# Antibody substitutions against molybdopterin-guanine dinucleotide biosynthesis protein B

The starting design is an antibody Fv that rests both of its domains, VH and VL, against molybdopterin-guanine dinucleotide biosynthesis protein B from Euryarchaeota. All structures and binding effects here come from computer prediction, not laboratory measurement.

Target sequence: MKVIAVVGTKKTGKTTLVEALVRSLAKHGKVGTVKNMVDHPVDRGDTRRHFDAGADVVIGLGEARLLVRRDRGDLESALAELEREGMDYAVVEGFKNSSLFKIVMADIEVSNMVRRVRLPEVDEDLVAELAEMVRGMEDYKTAG

Starting design, numbered sequentially along each chain: VH: QVQLQESGPGLVKPSETLSLTCTVSGFSYTKYHDHWVRQAPGKGLEWLGVIDYDGRTSYNTPFTSRLTISVDTSKNQFSLKLSSVTAADTAVYYCARLSPSKRAHWGQGTLVTVSS VL: EIVLTQSPDFQSVTPKEKVTITCRASQSVYLQLHWYQQKPDQSPKLLIKHAFLRASGIPSRFSGSGSGTDFTLTINSLEAEDAATYYCQQILSTPHTFGQGTKLEIK

A model of the two together, with the target as the first chain:
Amino acid sequence: MKVIAVVGTKKTGKTTLVEALVRSLAKHGKVGTVKNMVDHPVDRGDTRRHFDAGADVVIGLGEARLLVRRDRGDLESALAELEREGMDYAVVEGFKNSSLFKIVMADIEVSNMVRRVRLPEVDEDLVAELAEMVRGMEDYKTAG
Amino acid sequence: QVQLQESGPGLVKPSETLSLTCTVSGFSYTKYHDHWVRQAPGKGLEWLGVIDYDGRTSYNTPFTSRLTISVDTSKNQFSLKLSSVTAADTAVYYCARLSPSKRAHWGQGTLVTVSS
Amino acid sequence: EIVLTQSPDFQSVTPKEKVTITCRASQSVYLQLHWYQQKPDQSPKLLIKHAFLRASGIPSRFSGSGSGTDFTLTINSLEAEDAATYYCQQILSTPHTFGQGTKLEIK
Repeated sequence: MKVIAVVGTKKTGKTTLVEALVRSLAKHGKVGTVKNMVDHPVDRGDTRRHFDAGADVVIGLGEARLLVRRDRGDLESALAELEREGMDYAVVEGFKNSSLFKIVMADIEVSNMVRRVRLPEVDEDLVAELAEMVRGMEDYKTAG
Repeated sequence: QVQLQESGPGLVKPSETLSLTCTVSGFSYTKYHDHWVRQAPGKGLEWLGVIDYDGRTSYNTPFTSRLTISVDTSKNQFSLKLSSVTAADTAVYYCARLSPSKRAHWGQGTLVTVSS
Repeated sequence: EIVLTQSPDFQSVTPKEKVTITCRASQSVYLQLHWYQQKPDQSPKLLIKHAFLRASGIPSRFSGSGSGTDFTLTINSLEAEDAATYYCQQILSTPHTFGQGTKLEIK
């Protein structure tokens, strides 16, 4: 499984680039995502009420399958789950302090930066180049 | 077809300012990074500096006090000024424009000789 | 300041041979390394971007590999027209330094 992170600060365009990159990679294989949701609560409505009542697992069946687990895990457990599900690619939004290779969308210093990109530079040609880079990377190896 | 052409004096006296202009034609993208690179006779490539589409500049350390790169978007031109030149500044000077997808377009280069 | 050191400085080669040129960075540049070809009296031409991606119009006999500090340019079946000087350049951070160059000549 090839893994790439997109990192930056608030409103630098991370989600825009993640969406474009997912769309491009999906032409070549299965794509999973992981997002750092530090300030995002569990969704509203009846599934939220089930979770608040203490359910350990909540499943919603609608347009798609929603799965919520009380045990949130960590980045490595999320990537291992995507690998078990047979994903060819994983695009991670956030986790700037991880050891992942990163596309950086801000003037920040991080480990394993492979490319710095500013939102106004994002077009189809750039996204295609980044996708080709991801497809040529070595497979991610989980610890242990 | 994208074309870059360097222009300016081929001979500059010591202590004077070397001034070059790169004229760009056929370029359709608005997001670009404009570079100057030079090559002394028989030597390797030396990166001088860059100006991006927002006017942000960065210069190679030895040149920070002498080098100015500027852009004139109305004329589709960018320029290099190198002050206080010596014989060590004799080189072929190249302009280059890079798109965000790293398509590189280079001028043909122009020899500038610093001599009395 | 990131220093790039190429090896060898010079190589005399026979057509059809495989040629390998190396570039070592003084600190990690991850994948942010380009390779250029410069023929006599010509401007530099971009061959490889991001360590391994061929630029548009570059023949498949050219390939790049490596990440971090150690990079390789390979010409799998040298042609006479490949006689040139080859430069690596890091683009991770300014100044975007070049290696000292590797000159290939035909025997």

VH meets a charged patch of the target: D52 and D54 form salt bridges with target R118, H33 hydrogen-bonds to target E121, and R103 pairs with target D125. VL covers a more hydrophobic stretch, including target F101, M113, V114 and M133, while its framework residue K49 pairs with target E129. This design begins as the current lead.

## Trial 1: VL L53->A

Is VL L53->A bad news for binding?

Result: Yes, predicted binding is weaker than in the current lead. VL L53, in CDR-L2, lies against E132 on a target helix. With alanine, the complex has no reliable modelled arrangement, so contacts cannot show what goes wrong. Leucine stays.

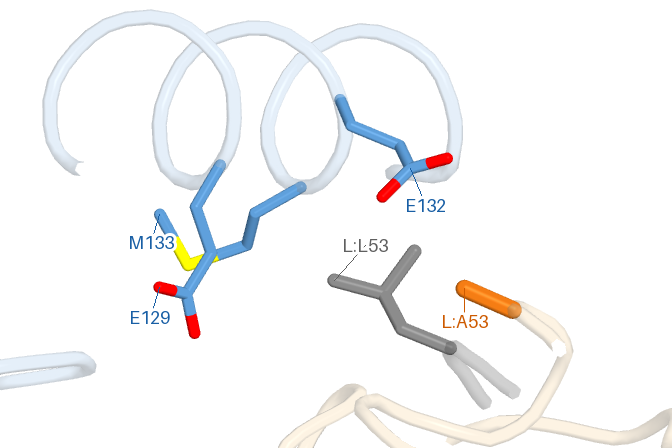
VL L53->A, with the old side chain gray, the new one orange, and target E129, E132 and M133 blue. Each close-up shows one of several predicted models, with close polar atoms joined by dashes; only those that persist from model to model count as bonds in the text.

## Trial 2: VH P100->Y and VL Q32->F

Should the pairing of VH P100->Y and VL Q32->F be avoided?

Result: Yes, predicted binding drops, and neither is kept. VH P100 touches target E121 and hydrogen-bonds through its backbone to target R115, while VL Q32 bonds to the backbone of target V114. The variant cannot be placed with confidence. The aromatic rings may crowd these close contacts, but neither can be blamed alone.

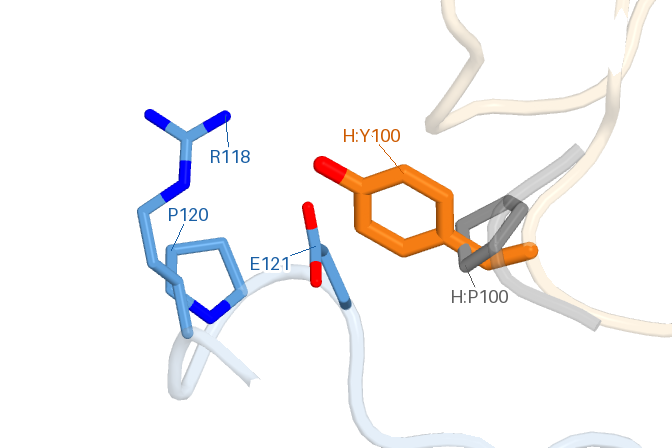
VH P100->Y, overlaid on the earlier design's pose, with target R118, P120 and E121.

## Trial 3: VH P100->E

How does VH P100->E rate: helps, hurts, or neutral?

Result: It hurts predicted binding. Where this CDR-H3 proline meets target R115 and E121, glutamate yields no dependable pose. An acid might be repelled by E121, or the loop may need proline's rigidity to present its backbone to R115. The current lead stands.

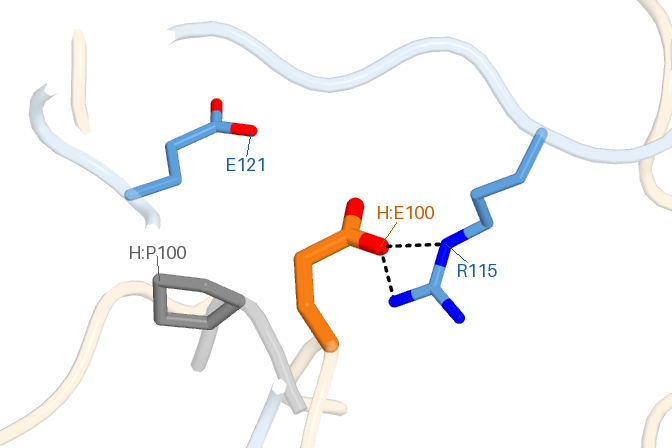
VH P100->E beside target R115 and E121.

## Trial 4: VH H33->Y

With VH H33->Y, is binding tightened or loosened?

Result: Tightened greatly, by the look of the prediction. Histidine at this CDR-H1 position hydrogen-bonds to target E121. Tyrosine keeps that bond, packs against E121 and also bonds to target R118, while VH Y53 gains a bond to E121. The longer, hydroxyl-tipped side chain seems well suited to reaching both charged residues. This variant becomes the current lead.

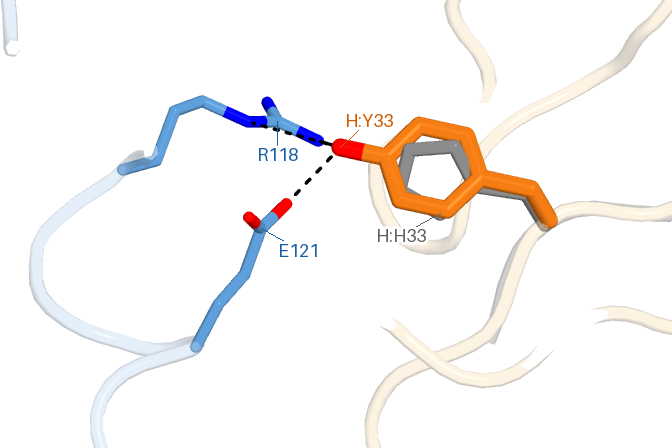
VH H33->Y with target R118 and E121.

## Trial 5: VH K102->H

Does VH K102->H spell bad news for binding?

Result: No, it is good news for predicted binding. The CDR-H3 lysine holds a positive charge near target R115, which is also positive. Histidine, usually uncharged, hydrogen-bonds to target E129 instead. Relief of repulsion probably contributes, and the new bond may too. The substitution joins the current lead.

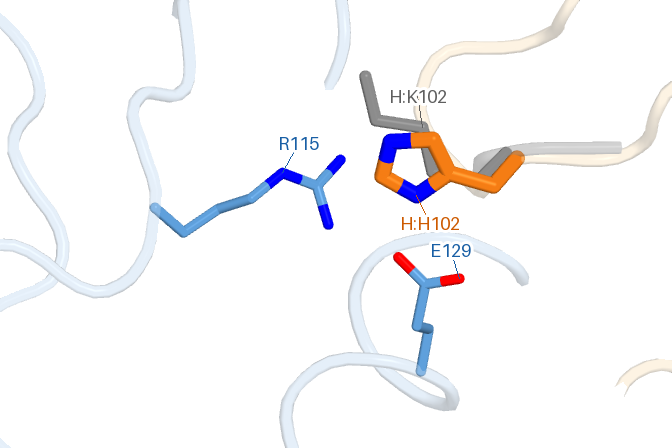
VH K102->H with target R115 and E129.

## Trial 6: VH D52->W

Should VH D52->W be avoided?

Result: Yes, computed binding drops sharply. The CDR-H2 aspartate forms a salt bridge with target R118, whereas tryptophan finds no lasting partner. VH Y33 and Y53 also lose their hydrogen bonds to R118, and Y33 its packing against target E121. The bulky ring apparently disrupts the surrounding network as well as removing a charge. Aspartate stays.

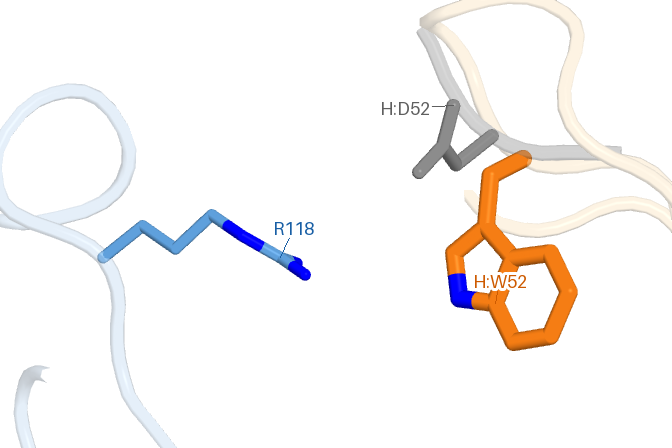
VH D52->W near target R118.

## Trial 7: VL L53->A

On the current lead, does VL L53->A help, hurt, or make no difference?

Result: It is about neutral for predicted binding. Leucine now touches target E132 and M133, while alanine reaches only E132. VH H102 gains packing against target E129 as VL K49 loses it, and VL H50 lets go of target R115. The contrast with trial 1 suggests that a substitution's cost depends on the rest of the interface. The current lead keeps leucine.

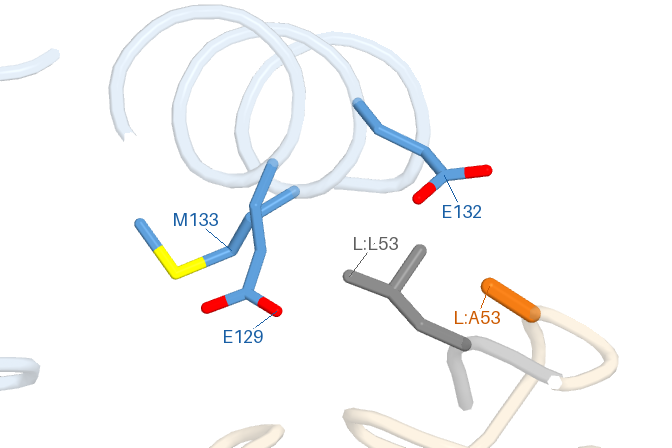
VL L53->A with target E129, E132 and M133.

## Trial 8: VH S101->G and VL L53->A

With VH S101->G and VL L53->A together, is binding tightened or loosened?

Result: Loosened severely, according to the prediction. The serine rests against target D125 and the leucine against target E132 and M133; without them, no trustworthy pose emerges. Since VL L53->A alone is neutral on this lead, suspicion falls on the glycine or the combination. Glycine may leave CDR-H3 too flexible. Neither is kept.

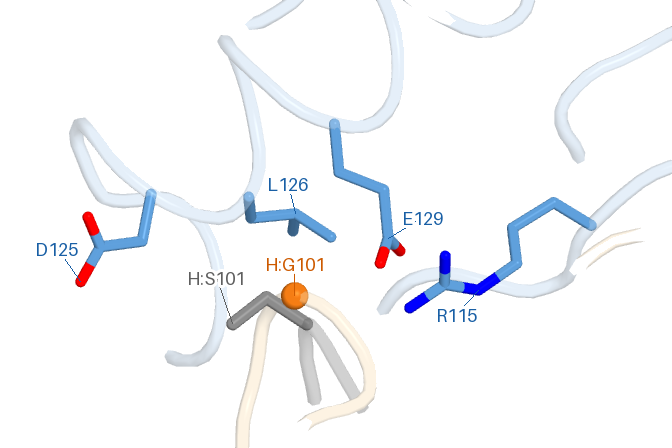
VH S101->G, overlaid on the earlier design's pose, with target R115, D125, L126 and E129.

## Trial 9: VH S101->T

Would VH S101->T be bad news for the binder?

Result: Yes, binding is expected to weaken. Threonine extends serine's contact with target D125 to L126 and E129, but neighbouring VH H102 loses its hydrogen bond to E129. The added methyl group may shift the loop against the helix, so wider contact need not mean a better fit. Serine stays.

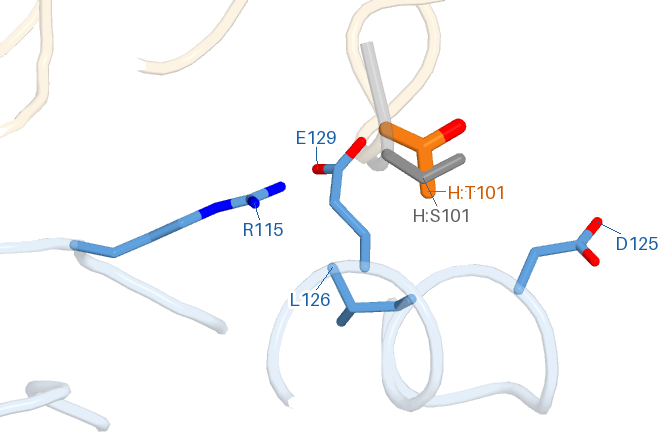
VH S101->T with target R115, D125, L126 and E129.

## Trial 10: VL L92->H

Is VL L92->H one to avoid?

Result: Not necessarily; predicted binding is about the same. The CDR-L3 leucine sits against target M113, which histidine only grazes, and VL Q32 loses its bond to the backbone of target V114. The contacts do not explain why these losses cost so little. The current lead is unchanged.

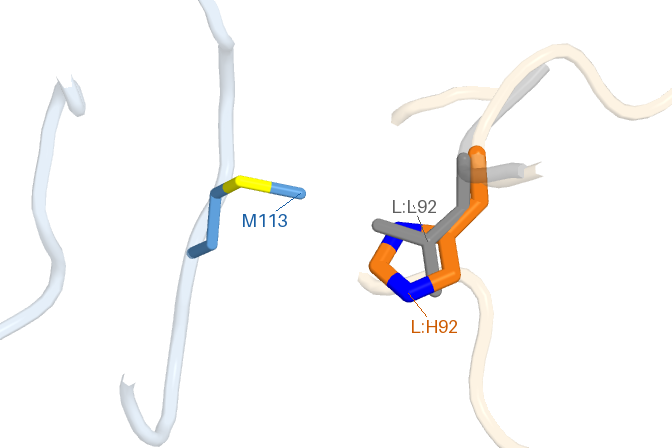
VL L92->H beside target M113.

## Trial 11: VH D52->S

Rate VH D52->S: helps, hurts, or neutral?

Result: It hurts modelled binding. Serine gives up the salt bridge to target R118 and makes no consistent contact in return, while VH Y53 stops packing against R118. With both a small and a large replacement faring worse, the negative charge itself seems to matter. Aspartate is retained.

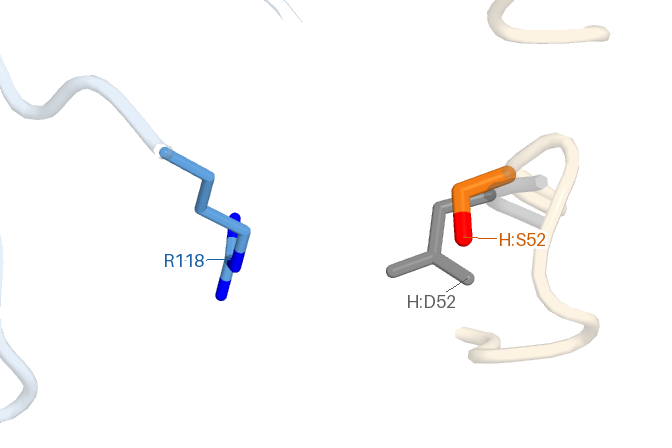
VH D52->S near target R118.

## Trial 12: VH R103->K

Does VH R103->K tighten or loosen binding?

Result: Seemingly neither, going by the prediction. Lysine preserves arginine's salt bridge to target D125 and also lies against that residue. Either positive side chain appears to serve at this CDR-H3 position. The current lead keeps arginine.

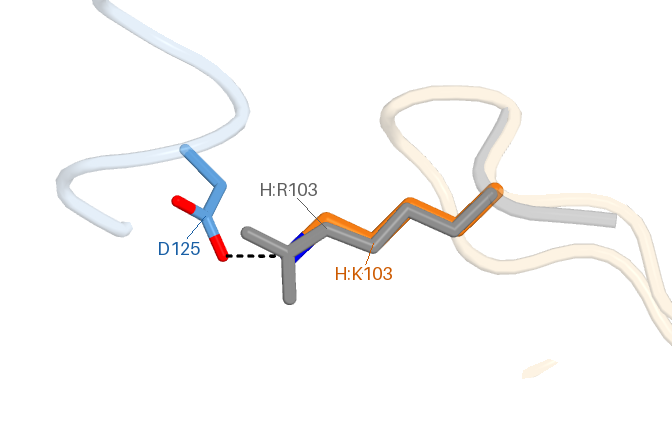
VH R103->K with target D125.

## Trial 13: VH H102->F and VL Y30->A

Are VH H102->F and VL Y30->A together bad news for binding?

Result: No, the prediction is neither good nor bad. Phenylalanine trades histidine's bond to target E129 for packing against target R115. Alanine gives up tyrosine's contacts with target N112 and M113, keeps F101 and reaches V114. Elsewhere, VH S101 meets target E129, and VL H50 gains target M133 but loses its bond to R115. The substitutions could each be neutral or could cancel out, and neither is carried forward.

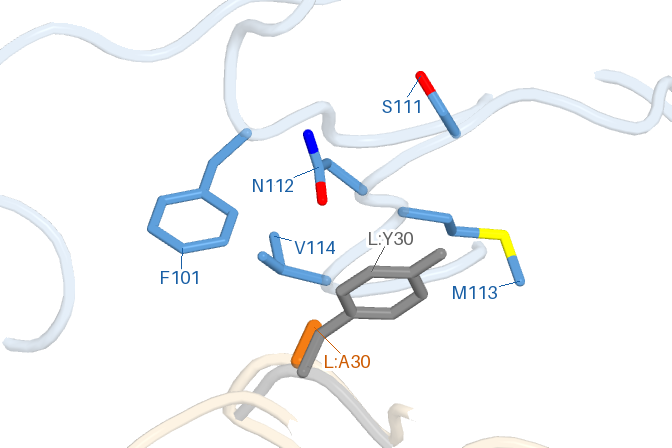
VL Y30->A with target F101, S111, N112, M113 and V114.

## Trial 14: VL Y30->V

Should VL Y30->V be avoided?

Result: No, it boosts predicted binding. Valine loses tyrosine's hydrogen bond to the backbone of target N112 but still nestles against target F101, N112 and M113. New packing joins VL L31 to target F101, VL H50 to target M133 and VH H102 to target R115. A compact hydrophobic residue in CDR-L1 may let the surfaces settle closer. This variant becomes the current lead.

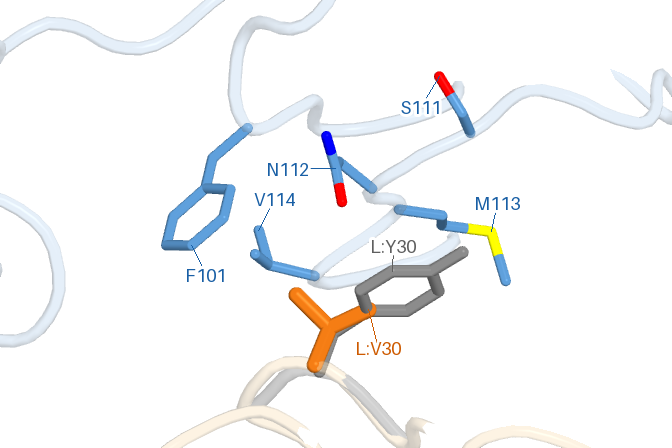
VL Y30->V with target F101, S111, N112, M113 and V114.

## Trial 15: VL Q32->N and VL H50->V

How do VL Q32->N and VL H50->V rate together: helpful, harmful, or neutral?

Result: Helpful for predicted binding. Glutamine bonds to the backbones of target M113 and V114; the shorter asparagine keeps the M113 bond and the packing against V114. Histidine bonds to target R115 and touches E129 and M133, whereas valine merely brushes R115. Meanwhile, VH K31 gains contact with target E121, and VH H102 gains packing with target E129. Smaller side chains may improve the overall seating, though neither earns separate credit. Both enter the current lead.

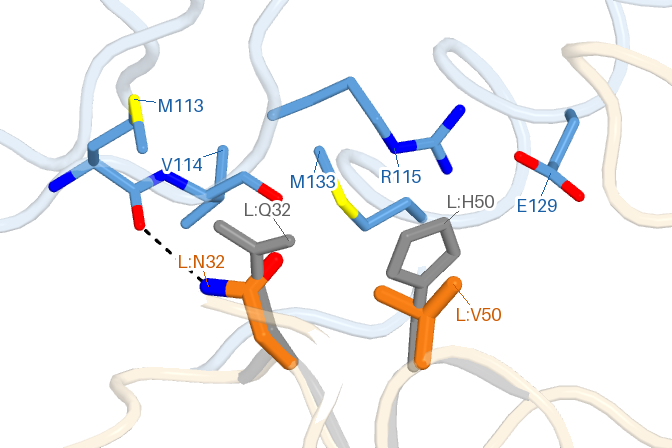
VL Q32->N and VL H50->V with target M113, V114, R115, E129 and M133.

## Trial 16: VH R56->W

With VH R56->W, is binding tightened or loosened?

Result: Seemingly neither, as computed. The CDR-H2 arginine sits near the like charge of target R118, and tryptophan removes that charge without forming a stable contact. Perhaps VH D52 and D54 already offset the repulsion. The current lead stands.

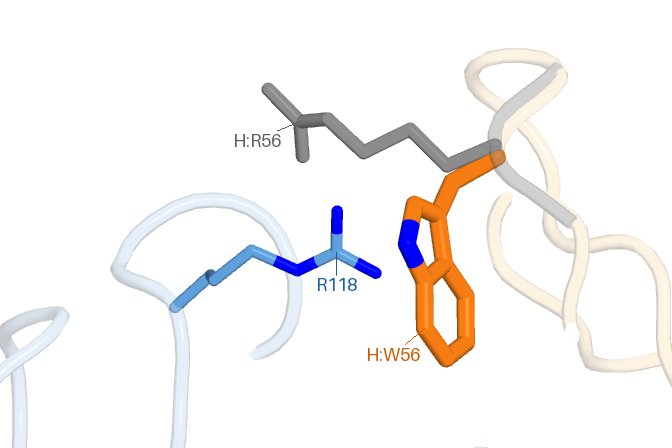
VH R56->W near target R118.

## The best design and what this target wants

The best design is the one from trial 15, carrying VH H33->Y and K102->H with VL Y30->V, Q32->N and H50->V. Its predicted binding is far better than the starting design's, and its interface is modelled with confidence.

Final sequence: VH: QVQLQESGPGLVKPSETLSLTCTVSGFSYTKYYDHWVRQAPGKGLEWLGVIDYDGRTSYNTPFTSRLTISVDTSKNQFSLKLSSVTAADTAVYYCARLSPSHRAHWGQGTLVTVSS VL: EIVLTQSPDFQSVTPKEKVTITCRASQSVVLNLHWYQQKPDQSPKLLIKVAFLRASGIPSRFSGSGSGTDFTLTINSLEAEDAATYYCQQILSTPHTFGQGTKLEIK

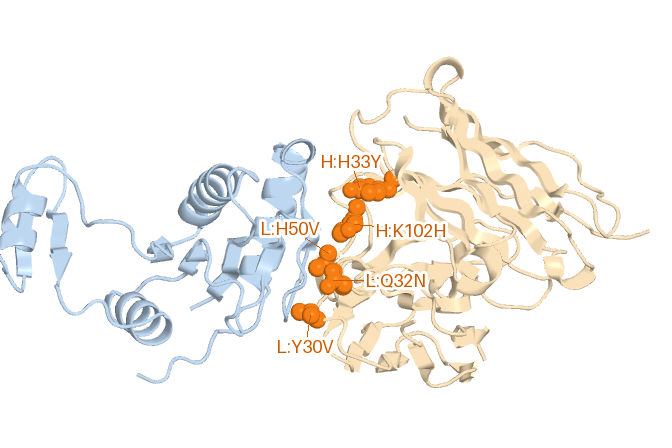
The whole final complex, with the target pale blue, the binder pale orange and side chains that differ from the start as orange spheres.

Around target R118 and E121, the predictions favor acids and tyrosines. VH D52 and D54 pair with the arginine, while VH Y33 and Y53 hydrogen-bond to both target residues.

Where CDR-H3 meets the target's strand residue R115 and helical D125 and E129, they favor proline at VH 100, serine at 101, histidine over lysine at 102, and either arginine or lysine at 103.

Against target F101 and the N112 to V114 loop, they favor compact, hydrophobic valine at VL 30. They also favor asparagine at VL 32, bonding to the target backbone, in combination with valine at VL 50. VH 56 and VL 92 tolerate the replacements tried, while VL 53 tolerates alanine only in some backgrounds.

The predictions argue against removing the charge at VH 52, especially with a bulky residue, against disturbing VH P100 or S101, and against placing a positive charge beside target R115.